The site on this target, a transketolase-like pyrimidine-binding domain-containing protein, posed a problem of mixed chemistry. A strand and its neighboring helices and loops presented hydrophobic side chains among acidic and basic ones, so a binder had to cover nonpolar surface while accommodating both charges. All structures were modeled, and every effect on binding is a prediction drawn from them.

Target: MMSHTNTQRHNSRARFFQGLIKLAEKDSSIILLTNDVGYSFVEKFAQLYPKQFLNCGIMEQTITGIAAGLALAGKKPYYYSMIPFVIMRNYEQLRNDILLQGLNVKLVAVQGGESYKFLGESHNMVCDDEDIKLLTHLPVDIYIPGEEGDVVEKTVEATYNIQKPAYIRL

Starting antibody Fv: VH: EVQLVESGGGLVQPGGSLRLSCAASGFKLTVPAIHWVRQAPGKGLEWVASINPYLDSTSYADSVKGRFTISADTSKNTAYLQMNSLRAEDTAVYYCARSLSILRRDYYFDYWGQGTLVTVSS VL: DIQMTQSPSSLSASVGDRVTITCRASQSIRSDLAWYQQKPGKAPKLLIYSADVLDSGVPSRFSGSRSGTDFTLTISSLQPEDFATYYCQQDNSNSATFGQGTKVEIK

A model of the two together, with the target as the first chain:
């Protein structure tokens, strides 16, 4: 049986990526970056907008540098992966190359579901808000939209329009 | 539909105490930050306090530090402002408001309640 | 502390007029500025965030712009429902700071 957390996260992920797909149709500067993991939402974006998609393999530090470079070139990079790959394995590059410089990079992170618990802390958090604790002292806007009301759609709109780094946990 | 409803305003003597409530509906008061902003009669807007229930963090304007306490009860989907040692200059309409970012800074307020009047007078 | 200086303090205008309100920050706040409309006896309503982005449902006659630390709210053709007080607000720091307000009155 899927956990309550997994079901909720799939709904908010679907709504977020539906919004991102609509934006990418009208804005070719949106670039979706991921490491070498395949998920249905990423695959749909890649099929619709192959020139706006970059799979960088399992090199989180390199992906972070590419995102910083894309933002400096005027693109709108979205780095999507599991929480440890988005903010932990690459922490120094994230802090120095993106956040302290105020670059317009969107960090889109997901927590592994129940099926990933056996992989341990390398793919999950050790406590409920470890990601927030790591980021709270840094100049980054933090969004955890959930599923109620209009918060997912408002988060897509706001983070797209605000030209600053943001962390979005789906 | 997102709504914020303030209550608990009234007339109180200087040095007295009052507790304001902000009941939220249309979203869960577990993630977005909640703020109190006040407006003295005929004057502009002044930020008072903020709480992020997710981070369990609070902040206060210098004018109210040590006298006011903001809190939230997520089981009741309600935020509170406990106001102690009230002064005449605390007389205002008190609004609660929401922000989407949960960081302690970089707040703009996308929804506001209708406000509750607090009058501090002898 | 970031101070927001808003001008004018009041103005009189007729329906159909173009209205411009300015707000100056005491230091750089990049584009971290919002505009609110407040009618008498009512709560403020968000109009614009990030200096120039209209909130959902706000009429297109409202627009915002930035030049350095100077921010402008423009109403291209004033309507009867636009007679209100307007506030700017910076969101670049740990505390919100509002401008003093601009009252737009019927001429």
């Amino acid at each position: 049986m899927m956990s309550h957390t997994n079901t909720q996260r799939h709904n908010s992920r679907a709504r977020f990526f539906q919004g991102l797909i609509k934006l990418a149709e009208k804005d070719s500067s949106i670039i979706l970056l991921t490491n070498d993991v395949g998920y249905s939402f990423v695959e749909k974006f890649a099929q619709l907008y192959p020139k706006q998609f970059l799979n960088c393999g399992i090199m989180e530090q390199t992906i972070t540098g590419i995102a910083a470079g894309l933002a400096l070139a005027g693109k709108k990079p979205y780095y999507y992966s599991m929480i440890p790959f988005v903010i932990m394995r690459n922490y120094e590059q994230l802090r120095n190359d993106i956040l302290l410089q105020g670059l317009n990079v969107k960090l889109v992170a997901v927590q592994g579901g129940e099926s990933y618990k056996f992989l341990g802390e390398s793919h999950n958090m050790v406590c409920d808000d470890e990601d927030i604790k790591l980021l709270t002292h840094l100049p980054v806007d933090i969004y955890i939209p959930g599923e109620e009301g209009d918060v997912v759609e408002k988060t897509v709109e706001a983070t797209y329009n605000i030209q600053k780094p943001a962390y979005i946990r789906l | 539909e997102v709504q914020l409803v303030e209550s608990g305003g009234g007339l109180v003597q200087p040095g007295g105490s009052l507790r304001l409530s902000c009941a939220a509906s249309g979203f869960k008061l577990t993630v977005p930050a909640i703020h109190w902003v006040r407006q003295a009669p005929g004057k502009g807007l002044e930020w008072v306090a903020s709480i992020n229930p997710y981070l369990d963090s609070t902040s206060y304007a210098d004018s109210v530090k040590g006298r006011f306490t903001i809190s939230a009860d997520t089981s009741k989907n309600t935020a509170y402002l406990q106001m102690n040692s009230l002064r005449a200059e605390d007389t205002a309409v008190y609004y609660c408001a929401r922000s989407l970012s949960i960081l302690r800074r970089d707040y703009y307020f996308d929804y506001w309640g209708q406000g509750t009047l607090v009058t501090v007078s002898s | 502390d970031i101070q927001m200086t808003q001008s004018p303090s009041s103005l009189s205008a007729s329906v159909g007029d173009r209205v411009t309100i300015t707000c100056r920050a005491s230091q750089s706040i990049r584009s971290d500025l919002a505009w609110y409309q407040q009618k008498p006896g009512k709560a403020p309503k968000l109009l614009i965030y990030s200096a120039d982005v209209l909130d959902s449902g706000v009429p297109s006659r409202f627009s915002g712009s930035r030049s350095g630390t100077d921010f402008t709210l423009t109403i291209s053709s004033l309507q009867p429902e636009d007679f209100a007080t307007y506030y700017c607000q910076q969101d670049n720091s740990n505390s919100a700071t509002f401008g003093q307000g601009t009252k737009v009155e019927i001429k």

Residues are numbered sequentially along each chain. H: and L: mark the binder's heavy and light chains, and unprefixed residues belong to the target. Each mutant was built on and compared with the reference, the best design up to that point.

## Mutant 1

H:K28S replaced a CDR-H1 lysine lying against Glu148, and H:S101T a CDR-H3 serine against Tyr143. The variant was predicted to bind more avidly than the starting design and became the reference.

Both contacts persisted, the H:Ser28 backbone hydrogen-bonded to Glu148, and H:Ile102 reached Ile132. Threonine's branching may have steadied the loop along the target strand, although neither mutation was tested alone.

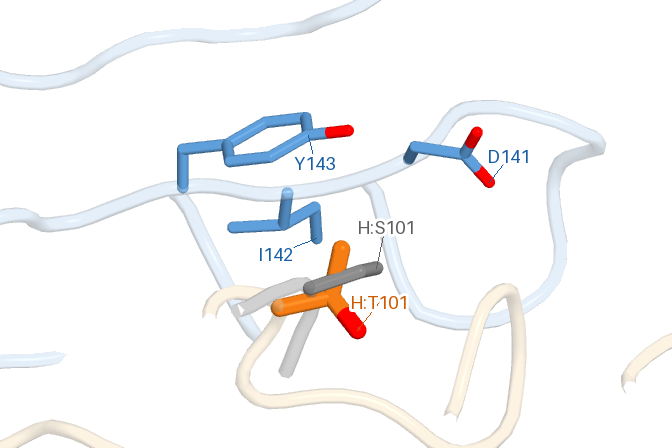
H:S101T beside Asp141, Ile142 and Tyr143, with the old side chain gray, the new one orange and target residues blue. In every panel, a dashed line is a polar contact in that particular model; the description keeps to bonds found in a majority of the models.

## Mutant 2

H:Y54R replaced a CDR-H2 tyrosine that touched Ile132 and Ile144 and hydrogen-bonded to Arg169 and the Asp128 backbone. H:D106S removed a CDR-H3 carboxylate paired with Lys164 but close to Asp141. In terms of predicted binding, the two together made the binder superior to the reference, and both were kept.

H:Arg54 formed a salt bridge with Asp129, despite nearby Arg169, and H:Ser106 hydrogen-bonded to both Asp141 and Lys164. Better charge matching plausibly outweighed the lost contacts, which included the hydrogen bond from H:Tyr111 to Asp150.

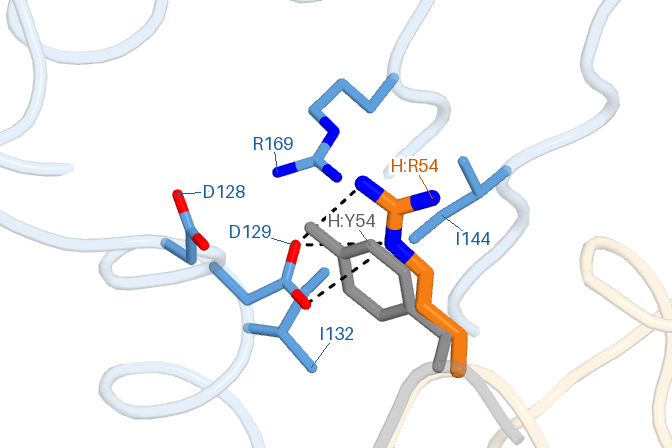
H:Y54R with Asp128, Asp129, Ile132, Ile144 and Arg169.

## Mutant 3

H:L100S shortened a CDR-H3 leucine resting on Tyr143 and Lys154, and L:D32E lengthened the CDR-L1 partner of Lys164. L:Y49L replaced a framework tyrosine that covered Ala158 and Ile162 and hydrogen-bonded to Asn161. Predicted binding was severely impaired, and the mutant was discarded.

No reliable pose emerged, so new contacts could not be assigned. Removing two large packing side chains at once was a possible cause.

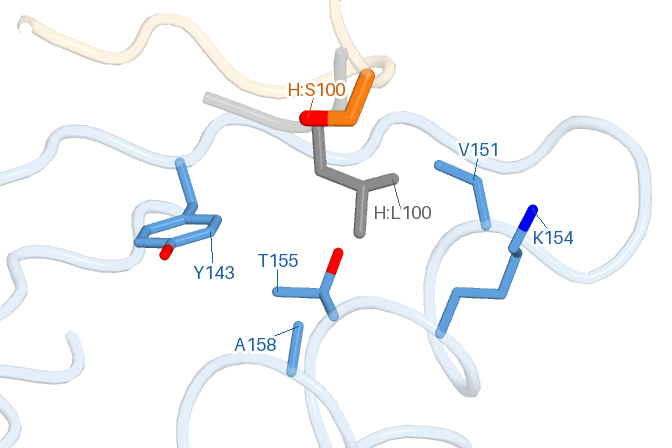
H:L100S with Tyr143, Val151, Lys154, Thr155 and Ala158.

## Mutant 4

H:V31S replaced a CDR-H1 valine that contacted Pro145 and Val151. The variant was predicted to bind more avidly than the reference and took its place.

H:Ser31 stayed against Pro145 and hydrogen-bonded to the backbone of Ile144 and Pro145. A small hydroxyl group apparently satisfied exposed main-chain groups that valine could only cover.

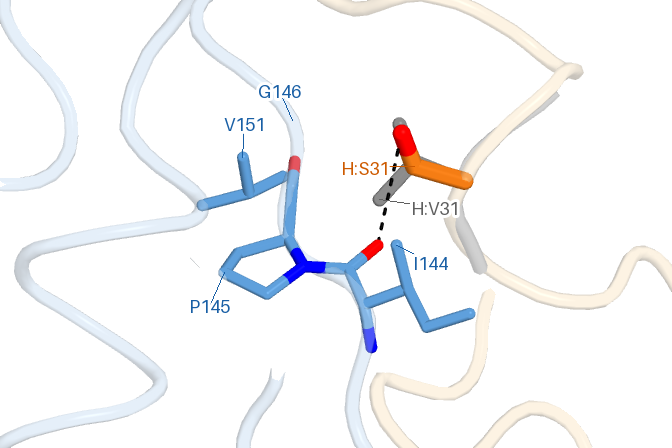
H:V31S with Ile144, Pro145, Gly146 and Val151.

## Mutant 5

H:Y108F removed the hydroxyl from a CDR-H3 tyrosine that grazed Ala158 and Ile162, while L:Y49L replaced the tyrosine contacting those residues and Asn161. In modeled binding, the pair made the binder inferior to the reference and was dropped.

Both new side chains settled on Ile162, as did L:Ser50, but position L:49 lost Ala158 and its hydrogen bond to Asn161. Extra packing on Ile162 seemingly did not compensate.

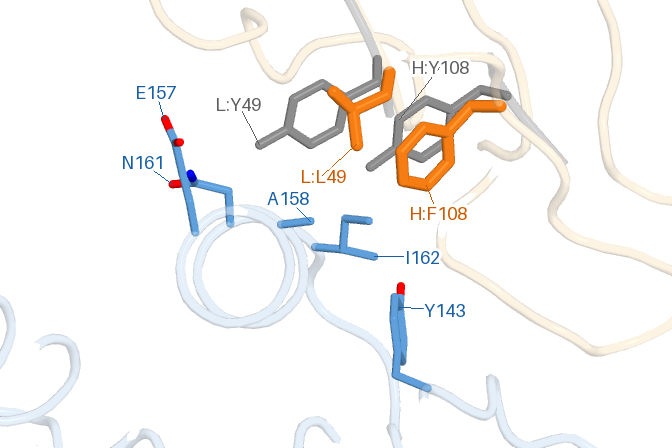
L:Y49L and H:Y108F with Ala158, Asn161 and Ile162.

## Mutant 6

H:L103H replaced a CDR-H3 leucine lying against Thr136 and Ile142. Computed binding was essentially unchanged, and leucine was retained.

Histidine kept both contacts and hydrogen-bonded to the Thr136 backbone. The cost of desolvating a polar ring may have canceled that gain.

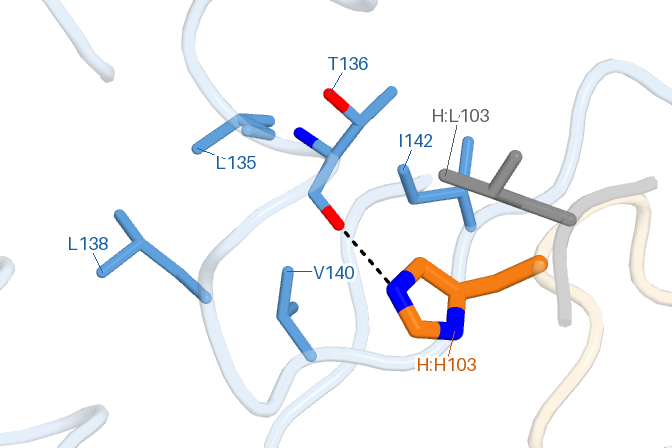
H:L103H with Thr136, Val140 and Ile142.

## Mutant 7

L:V53N replaced a CDR-L2 valine touching Asn161. The variant was expected to bind about as well as the reference and was not adopted.

Asparagine made the same contact without a hydrogen bond, suggesting that polarity mattered little here.

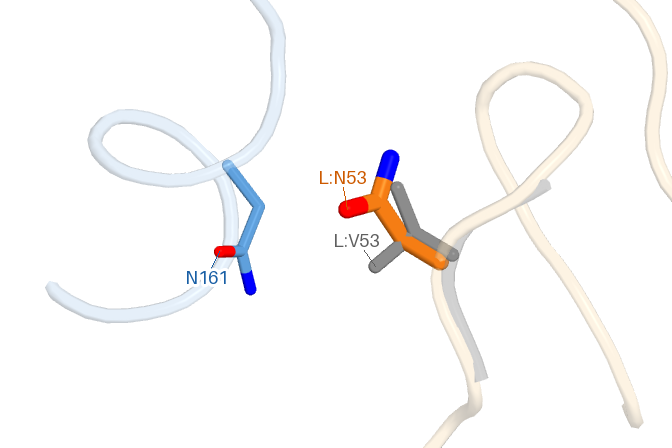
L:V53N beside Asn161.

## Mutant 8

H:T101N replaced the threonine against Tyr143, H:D110G removed a CDR-H3 salt bridge to Lys154, and L:S50F enlarged a CDR-L2 serine that skimmed Ile162. In predicted binding, the combination was inferior to the reference and was set aside.

H:Asn101 left Tyr143 and hydrogen-bonded to Asp141 and the Ile142 backbone, while L:Phe50 covered Ile162, Gln163 and Lys164. H:Gly110 made no stable contact, and H:Arg98 lost its pairing with Asp150. The lost salt bridges and Tyr143 packing probably outweighed the additions.

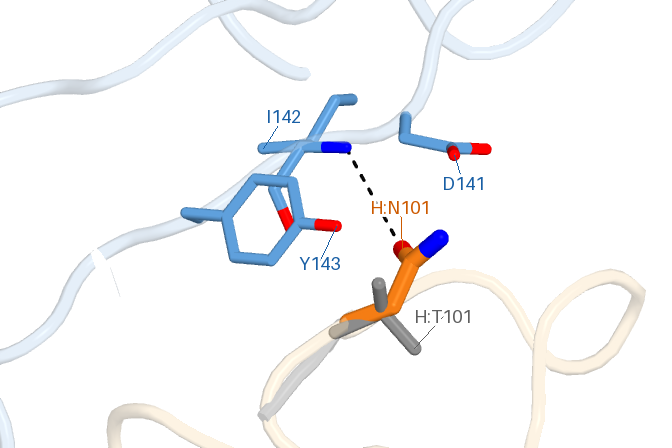
H:T101N with Asp141, Ile142 and Tyr143.

## Mutant 9

H:R104G and H:R105G removed CDR-H3 arginines that only brushed the target, the first at Thr136 and the second at Pro139 and Asp141. L:R30K replaced a CDR-L1 arginine near the like-charged Lys164. Modeled binding improved, and this mutant became the reference.

H:Gly104 lay lightly against Val140 and Asp141, the H:Gly105 backbone hydrogen-bonded to Asp141, and L:Lys30 made no lasting contact. H:Leu103 gained a main-chain hydrogen bond with Ile142, and H:Thr101 a hydrogen bond to Tyr143. The glycines may have let the loop fit the strand more closely, though reduced repulsion at Lys164 could also have contributed.

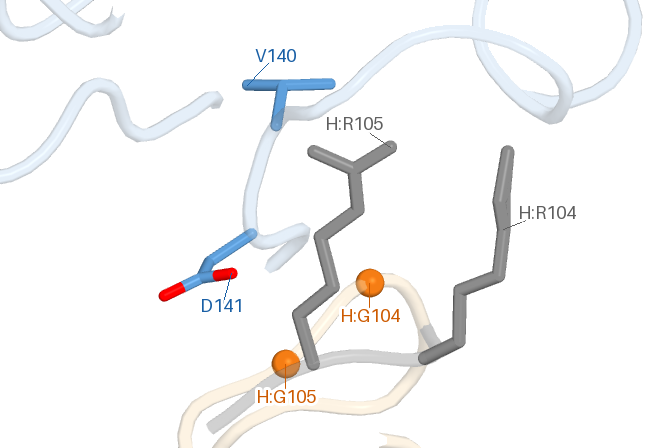
H:R104G and H:R105G near Val140 and Asp141, with the old binder laid onto the new pose.

## Mutant 10

H:N52T replaced a CDR-H2 asparagine that had no persistent target contact. The variant was expected to bind about as well as the reference, which stayed in place.

Threonine also made no stable contact, consistent with a position outside the interface.

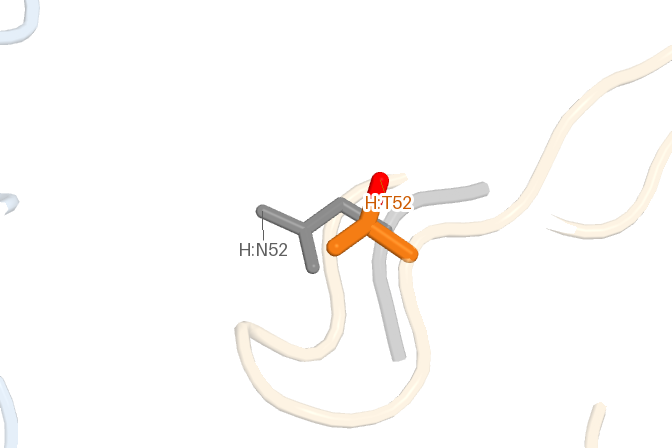
H:N52T, with no target residue close enough to be drawn.

## Mutant 11

H:F27Y added a hydroxyl to a CDR-H1 phenylalanine in marginal contact with Glu148 and Val151. In terms of computed binding, it left the binder on par with the reference and was not kept.

H:Tyr27 rested on Val151, but H:Ser31 lost its hydrogen bond to Pro145, perhaps an even trade.

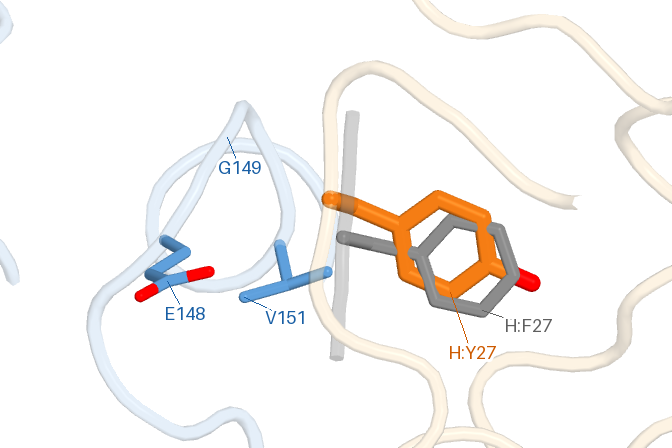
H:F27Y with Glu148, Gly149 and Val151.

## Mutant 12

H:T101L replaced the threonine that touched Asp141 and hydrogen-bonded to Tyr143, and H:G104M enlarged the glycine beside Val140 and Asp141. L:Y49I replaced the tyrosine spanning Ala158, Asn161 and Ile162. Predicted binding was greatly impaired, and none was carried forward.

H:Leu101 kept its packing without the hydrogen bond, H:Met104 made only glancing contacts, and L:Ile49 reached only Ile162. Despite some gains elsewhere, H:Ile102 stopped packing against Ile142. Added bulk in CDR-H3 and the missing tyrosine may both have contributed.

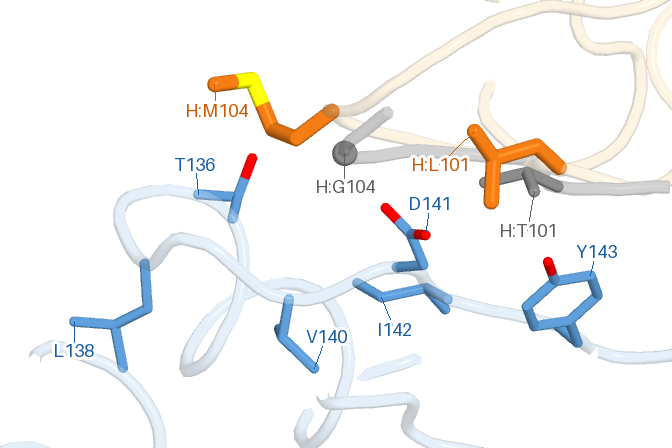
H:T101L and H:G104M with Thr136, Val140, Asp141, Ile142 and Tyr143.

## Mutant 13

H:G26H and H:S28Y enlarged two CDR-H1 residues, both then only just reaching Glu148 and the glycine also Gly149. The variant was expected to bind about as well as the reference and was not retained.

H:His26 formed a main-chain hydrogen bond with Gly149, and H:Tyr28 hydrogen-bonded to Glu148. H:Ser31 exchanged its bonds to Ile144 and Pro145 for one to the Gly146 backbone, so contacts appeared to be redistributed without net benefit.

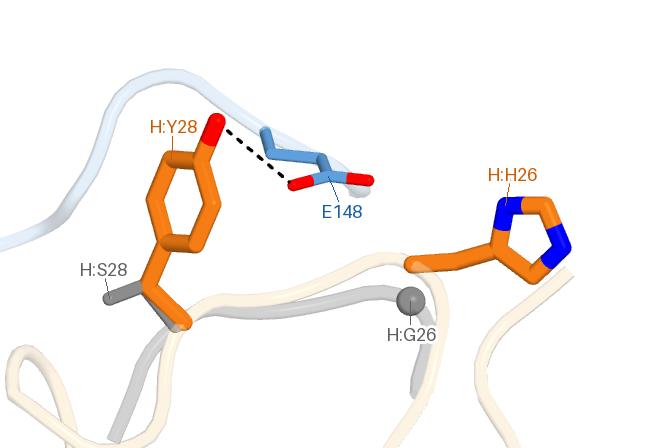
H:G26H and H:S28Y beside Glu148.

## Mutant 14

H:S106H replaced the serine bridging Asp141 and Lys164, and L:Y49H the tyrosine hydrogen-bonded to Asn161. In terms of predicted binding, the pair made the binder far inferior to the reference and was rejected.

H:His106 kept the bond to Asp141 but merely packed against Lys164. L:His49 covered Ala158 and Ile162 without reaching Asn161, and H:Ser31 lost its bond to Pro145. The histidines apparently could not reproduce the hydrogen bonding of the hydroxyl groups.

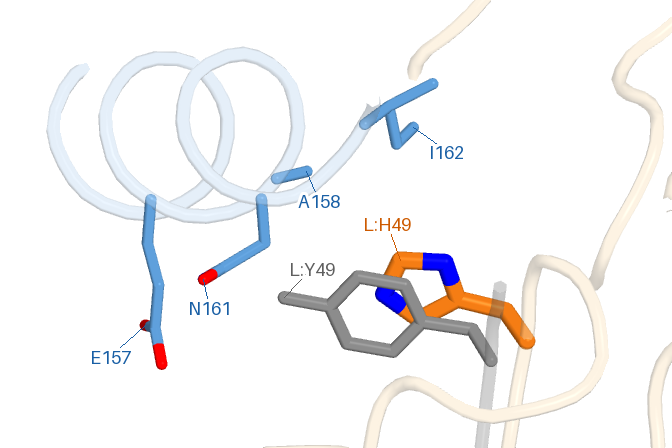
L:Y49H with Glu157, Ala158, Asn161 and Ile162.

## Final design and site preferences

Mutant 9 was the best design overall, with a confidently modeled interface and much better predicted binding than the start. It carried H:K28S, H:V31S, H:Y54R, H:S101T, H:R104G, H:R105G, H:D106S and L:R30K.

Final sequence: VH: EVQLVESGGGLVQPGGSLRLSCAASGFSLTSPAIHWVRQAPGKGLEWVASINPRLDSTSYADSVKGRFTISADTSKNTAYLQMNSLRAEDTAVYYCARSLTILGGSYYFDYWGQGTLVTVSS VL: DIQMTQSPSSLSASVGDRVTITCRASQSIKSDLAWYQQKPGKAPKLLIYSADVLDSGVPSRFSGSRSGTDFTLTISSLQPEDFATYYCQQDNSNSATFGQGTKVEIK

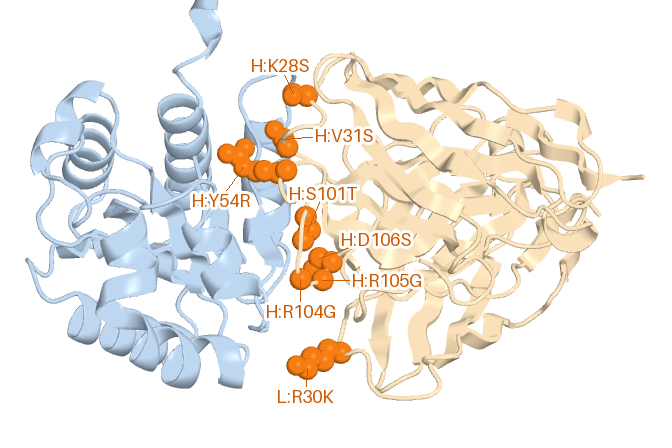
The final complex, with the target pale blue, the binder pale orange and side chains differing from the start as orange spheres.

The predictions favored a CDR-H3 lying closely along the strand from Asp141 to Tyr143. H:Leu100, H:Ile102 and H:Leu103 supplied hydrophobic packing, the last two also pairing with the Ile142 backbone, and glycines followed at H:104 and H:105. Small hydroxyl side chains suited H:31, H:101 and H:106. Around this core, H:Arg54, H:Asp110 and L:Asp32 complemented Asp129, Lys154 and Lys164, while L:Tyr49 combined aromatic packing with a hydrogen bond to Asn161. Of the favorable mutations, only H:V31S was tested alone.

Substitutions at H:26, H:27, H:28, H:52, H:103 and L:53 offered no predicted gain over the final residues. The models argued against larger side chains at H:101, H:104 and H:106, against stripping H:Leu100 or H:Asp110, and most consistently against replacing L:Tyr49. Every mutant lacking that tyrosine was predicted to bind worse, although each also carried other mutations.